# Interface mutations in a minibinder against an alphaproteobacterial ATP-binding protein

The target is an ATP-binding protein from Alphaproteobacteria.

Target sequence: MDQHFITITGAHGVGKTSLIEEVTAQAARREDISVIREPAREIAKRGFYVNDKISLDGVFEYLGYCLAEVRQVQTKLVLTDRSILDLYAYTRDQFPHRFSYSLEKLIVEQIHAEKHRTRLYVYLPIEFPMEHDELRPADLEYQAYIDGVIRELLDHFRMPTLEVRGTIEERSSKLLEAISSLSEVA

Starting binder sequence: SEIDEEFAAILDVNKPPSKESIIKFLKKQPKKLVKYLINFLSAYFASNGLDDIADFAAQKDILDIVLSN

Here is the predicted structure of the unmutated complex.
């Protein structure tokens, strides 16, 4: 059975969750859909972060979660809220200082495997300066840094990428069109 | 390092590790990490079609075996 794995990626604060909720609600009216929830959100509930950096335990839990969820979903359409590509984007600045070269090699190998099973990476860029008055300049710099790393990784691995921008309605419409096209090409 | 080489060997799907090699590797790891490594290794081997090794890694008593010595 051919499954269509679609990974939603982008820096924090760009609206990934809202997009996934909107597209899931519309797509579920027409077909069965599974959503693989953001691994970091589930892992953060368990205290795997120290000073806003993922621990080694958290890295292995993230990897295990991603692999297990991919194996468990049975629907033809699967939306993934981030993936192993995002794990690398958020950890790359920590190699080789905090994590071993063998772990980095493992993560890269898993990104290649992820690409093999993934039909599309949906990328949400940063479109506007953040409106949150509580954000500090360093938070905005970090968001921009992560955004740049994600774009670099999408290019480096030559991921099949769809950029979505604009209002929630515009982004949702473009993603739903891409989903329909994947079903026709299967 | 020797740990890096052993880790790479554990992950080699073309020359799958023995059960003894997995236990030996896990005994060298920090105790806090062992649980998460076991869960990852089970998912990793299953995703590569190595069901016998994945089932071994998923056994409930493997954590006790690793920490008992």
């Amino acid at each position: 059975m051919d499954q269509h794995f679609i990974t939603i990626t982008g820096a924090h604060g760009v609206g990934k969750t809202s997009l996934i909720e909107e597209v899931t609600a519309q797509a579920a009216r027409r077909e069965d859909i599974s959503v693989i929830r953001e691994p970091a959100r589930e892992i953060a509930k368990r205290g795997f972060y120290v000073n806003d950096k993922i621990s080694l335990d958290g890295v292995f839990e993230y990897l295990g979660y991603c692999l297990a969820e991919v194996r468990q979903v049975q629907t033809k359409l699967v939306l993934t809220d981030r993936s192993i590509l995002d794990l690398y984007a958020y950890t790359r600045d920590q190699f080789p200082h905090r994590f071993s070269y063998s772990l980095e090699k493992l993560i890269v190998e898993q990104i290649h495997a992820e690409k093999h099973r993934t039909r599309l990476y949906v990328y949400l860029p940063i479109e506007f300066p953040m409106e949150h008055d509580e954000l500090r300049p360093a938070d905005l710099e970090y968001q921009a840094y992560i955004d740049g790393v994600i774009r670099e990784l999408l290019d480096h691995f030559r991921m099949p990428t769809l950029e979505v921008r604009g209002t929630i309605e515009e982004r949702s419409s473009k993603l739903l069109e891409a989903i329909s096209s994947l079903s026709e090409v299967a | 390092s020797e740990i890096d080489e052993e880790f790479a060997a554990i992950l080699d799907v073309n020359k799958p590790p023995s059960k003894e090699s997995i236990i030996k590797f896990l005994k060298k790891q920090p105790k806090k990490l062992v649980k998460y490594l076991i869960n990852f290794l089970s998912a990793y081997f299953a995703s590569n079609g190595l069901d016998d090794i994945a089932d071994f890694a998923a056994q409930k008593d493997i954590l006790d075996i690793v920490l008992s010595n």

All structures and binding outcomes described here are predicted by computation, not measured.

## Binder helix 3 and the surface around target F60

The L37Y mutation sharply decreases predicted affinity relative to the starting design. Binder L37, in helix 3, rests against target F60, whereas the tyrosine mutant cannot be placed reliably on the target. A bulky, rigid ring may not fit here, although there are no new contacts to confirm this. The starting design remains the current lead.

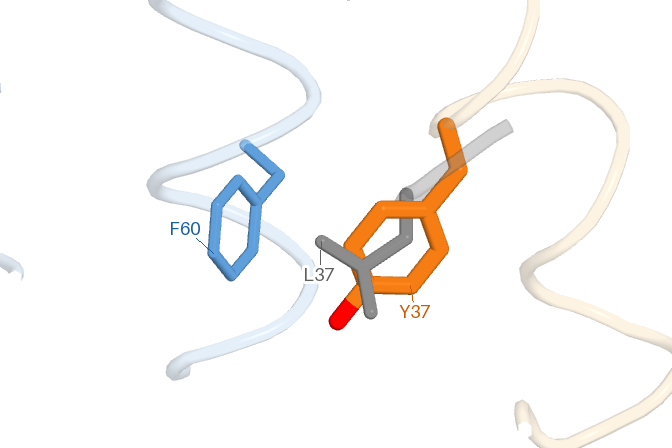
Binder mutation L37Y beside target F60, with the old side chain in gray, the new one in orange and the target residue in blue. Here and below, any dashes link polar atoms that lie close in one sampled model; a bond that most other predictions lack is treated as absent in the text.

The F40L/A43V mutant is expected to be a much weaker binder and is set aside. In helix 3, binder F40 spans target F60, L63, L67 and L106, of which leucine reaches only F60 and L63. Binder V43 meets target L67 and A68 more fully than alanine does, and binder F7 gains target L103. These gains probably cannot replace the broad nonpolar coverage of the ring, though the valine could carry its own cost.

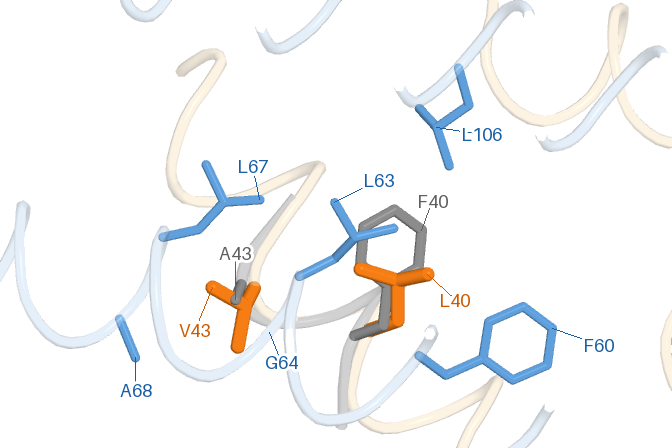
Binder mutations F40L and A43V with target F60, L63, G64, L67, A68 and L106.

With L33K and Y36K together, predicted affinity falls steeply, leaving the lead unchanged. Originally, binder L33 lies against target L56, D57 and F60, and binder Y36 against target F48, D57 and E61. The lysines instead form salt bridges to target D57 and E61, respectively. The binder also repositions, gaining hydrogen bonds to target S102 and Q110 but losing the D4 backbone bond to target S102, F7's contact with target L106 and L37's with target F60. Charge pairing appears to be a poor substitute for the lost packing.

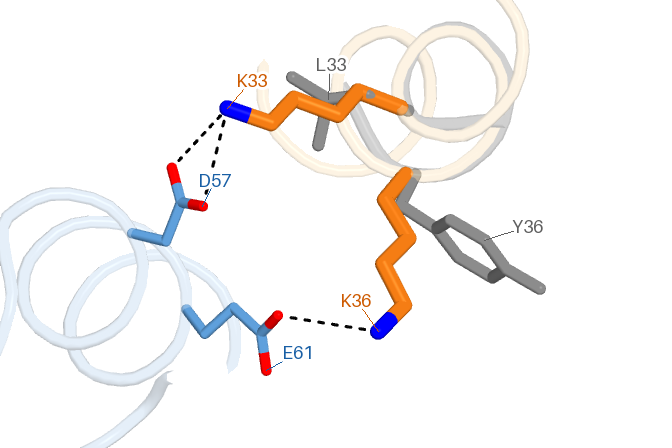
Binder mutations L33K and Y36K near target D57 and E61, with the old binder superimposed on the new pose.

Combining K32E with A46K, both in helix 3, gives a weaker predicted binder, which is not retained. Binder residue 32 only grazes target D57 in either form, and residue 46 stays against target R71. Each mutation brings like charges near one another, so repulsion is plausible, but the contacts themselves do not explain the decrease.

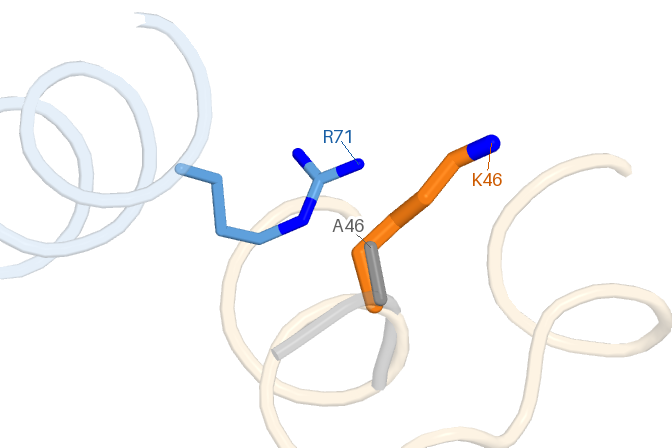
Binder mutation A46K next to target R71.

## The N-terminal loop and the middle of helix 3

D4F alone causes a large decrease in predicted affinity and is dropped. Binder D4, in the N-terminal loop, hydrogen-bonds to target S102 through both backbone and side chain. Phenylalanine touches target S100 and S102 but makes neither bond, suggesting that this serine-bearing patch rewards polar anchoring over added nonpolar surface.

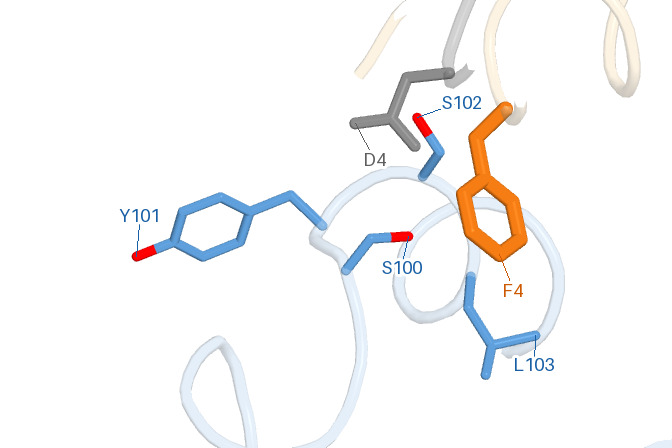
Binder mutation D4F with target S100, Y101, S102 and L103.

The F40V/A46Q mutant is expected to bind more weakly than the current lead, still the starting design. Of the target residues covered by binder F40, valine keeps only L63, while binder Q46 loses the alanine's contact with target R71. The binder settles differently: its loop reaches target L56 and S100, D4 gives up its backbone bond to target S102, and L33 leaves target L56 and F60. The ring may help fix the binding orientation, but its effect is not isolated.

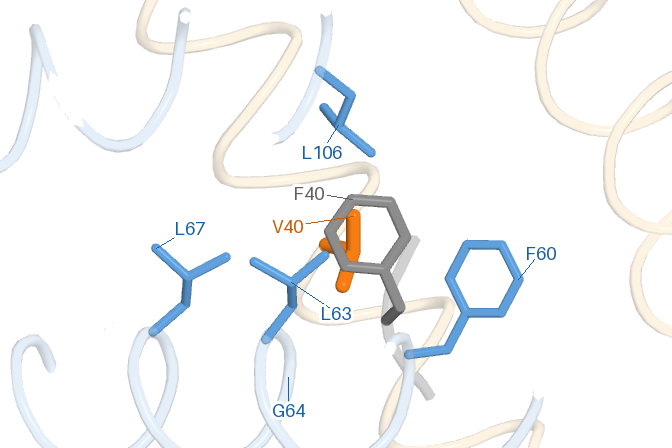
Binder mutation F40V with target F60, L63, G64, L67 and L106.

Y36Q paired with L37M increases predicted affinity, and this mutant becomes the current lead. Binder Q36 keeps the tyrosine's partners, target F48, D57 and E61, and binder M37 still meets target F60, so the contacts offer no clear explanation. An amide may suit the acidic patch, or flexible methionine may adapt better to the target's ring. Neither mutation can be credited alone.

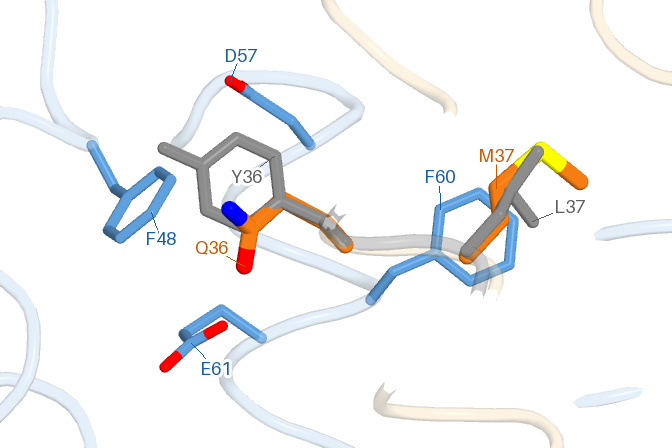
Binder mutations Y36Q and L37M with target F48, D57, F60 and E61.

Adding M37I and A43W to the new lead lowers predicted affinity, so neither is carried forward. Binder I37 stays against target F60. Where binder A43 only skims the surface, tryptophan covers target L67, A68, R71 and Q72, but neighboring binder Y44 loses target Q110. The indole may crowd its neighbor, or the branched isoleucine may sit less well in the helix.

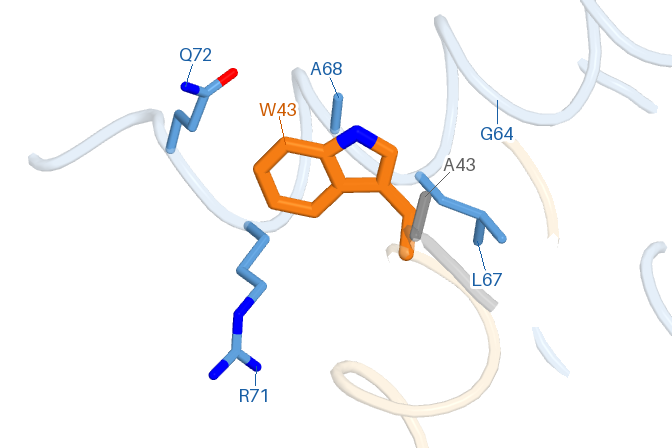
Binder mutation A43W with target G64, L67, A68, R71 and Q72.

## Binder helix 1 and the edge near target R71

The single mutant A8E is expected to be a stronger binder and takes over as the current lead. Binder A8, in helix 1, has no consistent target partner. Glutamate reaches across to touch and hydrogen-bond with target S102 and forms a salt bridge with target K105. Binder I3 also gains a backbone hydrogen bond to target S100 and contact with S102. The benefit probably comes from adding polar interactions without sacrificing a nonpolar contact.

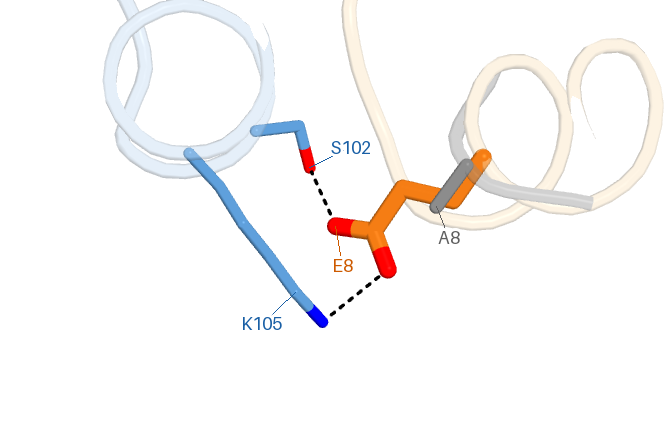
Binder mutation A8E with target S102 and K105.

Predicted affinity increases with A43N and I62M, and both join the current lead. Binder A43 only brushes target G64, L67, A68 and R71, whereas asparagine settles against A68 and hydrogen-bonds to R71, a natural donor for its amide oxygen. Binder residue 62, in helix 5, has no lasting target contact before or after. A43N is thus the likelier contributor, although it is not tested alone.

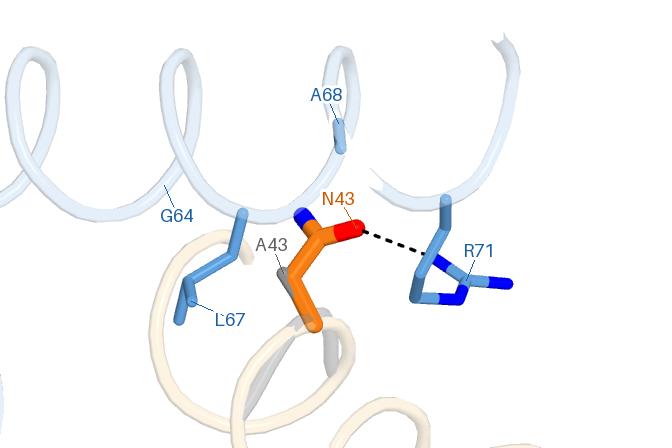
Binder mutation A43N with target G64, L67, A68 and R71.

L11A makes for a far weaker predicted binder and is rejected. Binder L11, in helix 1, leans on target L106, which alanine no longer reaches. The backbone hydrogen bond from binder D4 to target S102 also disappears, suggesting that the leucine contact helps hold helix 1 and the preceding loop in place.

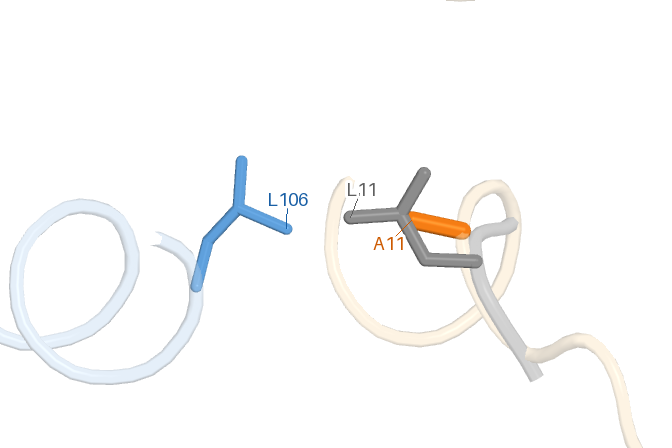
Binder mutation L11A beside target L106.

For the I10V/F45K mutant, predicted affinity decreases and the lead stands. Neither binder position, in helices 1 and 3 respectively, consistently touches the target in either form, yet binder I3 loses its interactions with target S100, S102 and L103. An indirect effect through the binder's own packing is possible.

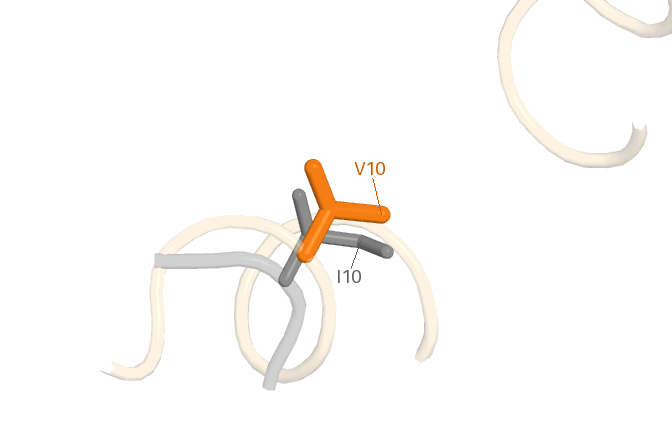
Binder mutation I10V, with no target residue near enough to be drawn.

## Helix 3 and the loop facing target S102

Together, D4H and N43I greatly reduce predicted affinity, and both are discarded. In the current lead, the backbone of binder D4 bonds to target S102, and binder N43 engages target A68 and R71. The mutant has no dependable binding geometry. Isoleucine cannot reproduce the amide's hydrogen bond and histidine may disturb the loop, but their effects cannot be separated.

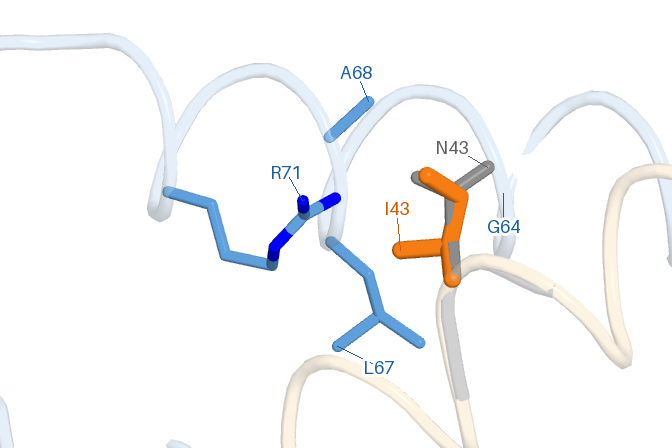
Binder mutation N43I near target G64, L67, A68 and R71, with the mutant superimposed on the earlier design's pose.

The M37Q/Y44F mutant is expected to bind much more weakly and does not replace the lead. Binder Q37 still touches target F60, but presents a polar amide to a nonpolar ring. Binder Y44 rests on target Q110, while phenylalanine, lacking the hydroxyl, makes only glancing contact with target L67 and Q110. The backbone bonds from binder I3 and D4 are lost too, as is E8's packing against target S102. Either mutation could be responsible.

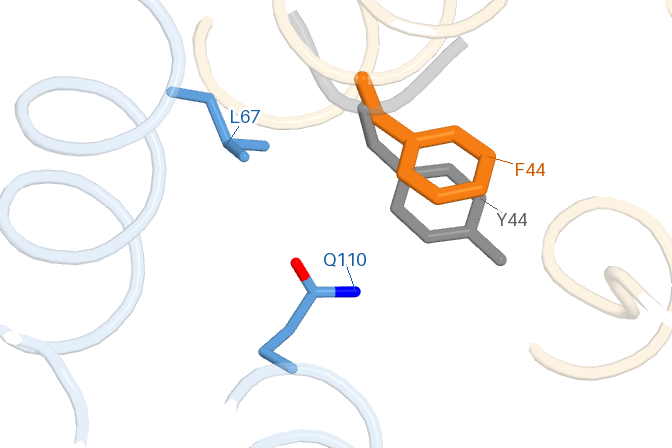
Binder mutation Y44F with target L67 and Q110.

D4H combined with M37D produces a large drop in predicted affinity, and the lead is kept. Binder D4 and M37 engage target S102 and F60, respectively, but the mutant's placement is too uncertain to assign contacts. Burying a carboxylate against the target's ring would probably be costly, and the histidine may add to the loss.

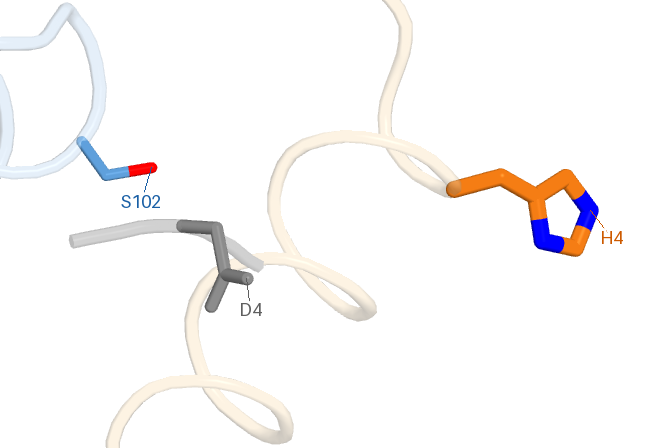
Binder mutation D4H near target S102, with the mutant superimposed on the earlier design's pose.

## The whole interface

The best design carries A8E, Y36Q, L37M, A43N and I62M. It is expected to be a much stronger binder than the starting design, and its interface is predicted with confidence.

Final binder sequence: SEIDEEFEAILDVNKPPSKESIIKFLKKQPKKLVKQMINFLSNYFASNGLDDIADFAAQKDMLDIVLSN

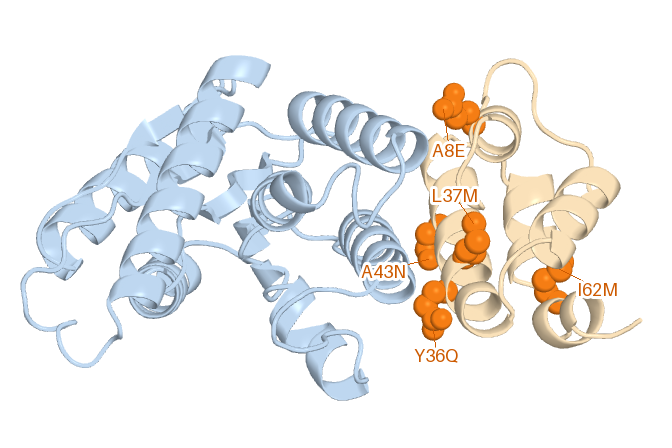
The final complex, with the target in pale blue, the binder in pale orange and side chains that differ from the start as orange spheres.

The predictions favor a nonpolar center, with binder F7, L11, L33, M37 and F40 covering the surface around target F60, L63, L67 and L106. The preferred side chains are leucine at 11, methionine or leucine at 37 and, judging from paired mutations, leucine at 33 and phenylalanine at 40. Around this center they favor polar residues: binder D4 at target S102, E8 at target S102 and K105, Q36 beside target D57 and E61, N43 at target R71 and Y44 at target Q110.

Single mutants argue against phenylalanine at binder position 4, alanine at 11 and tyrosine at 37. Less conclusively, paired mutants disfavor histidine at 4, lysines at 33 and 36, polar residues at 37, smaller residues at 40 and nonpolar residues larger than alanine at 43. Overall, the predictions favor new polar bonds at the rim that leave the central packing intact.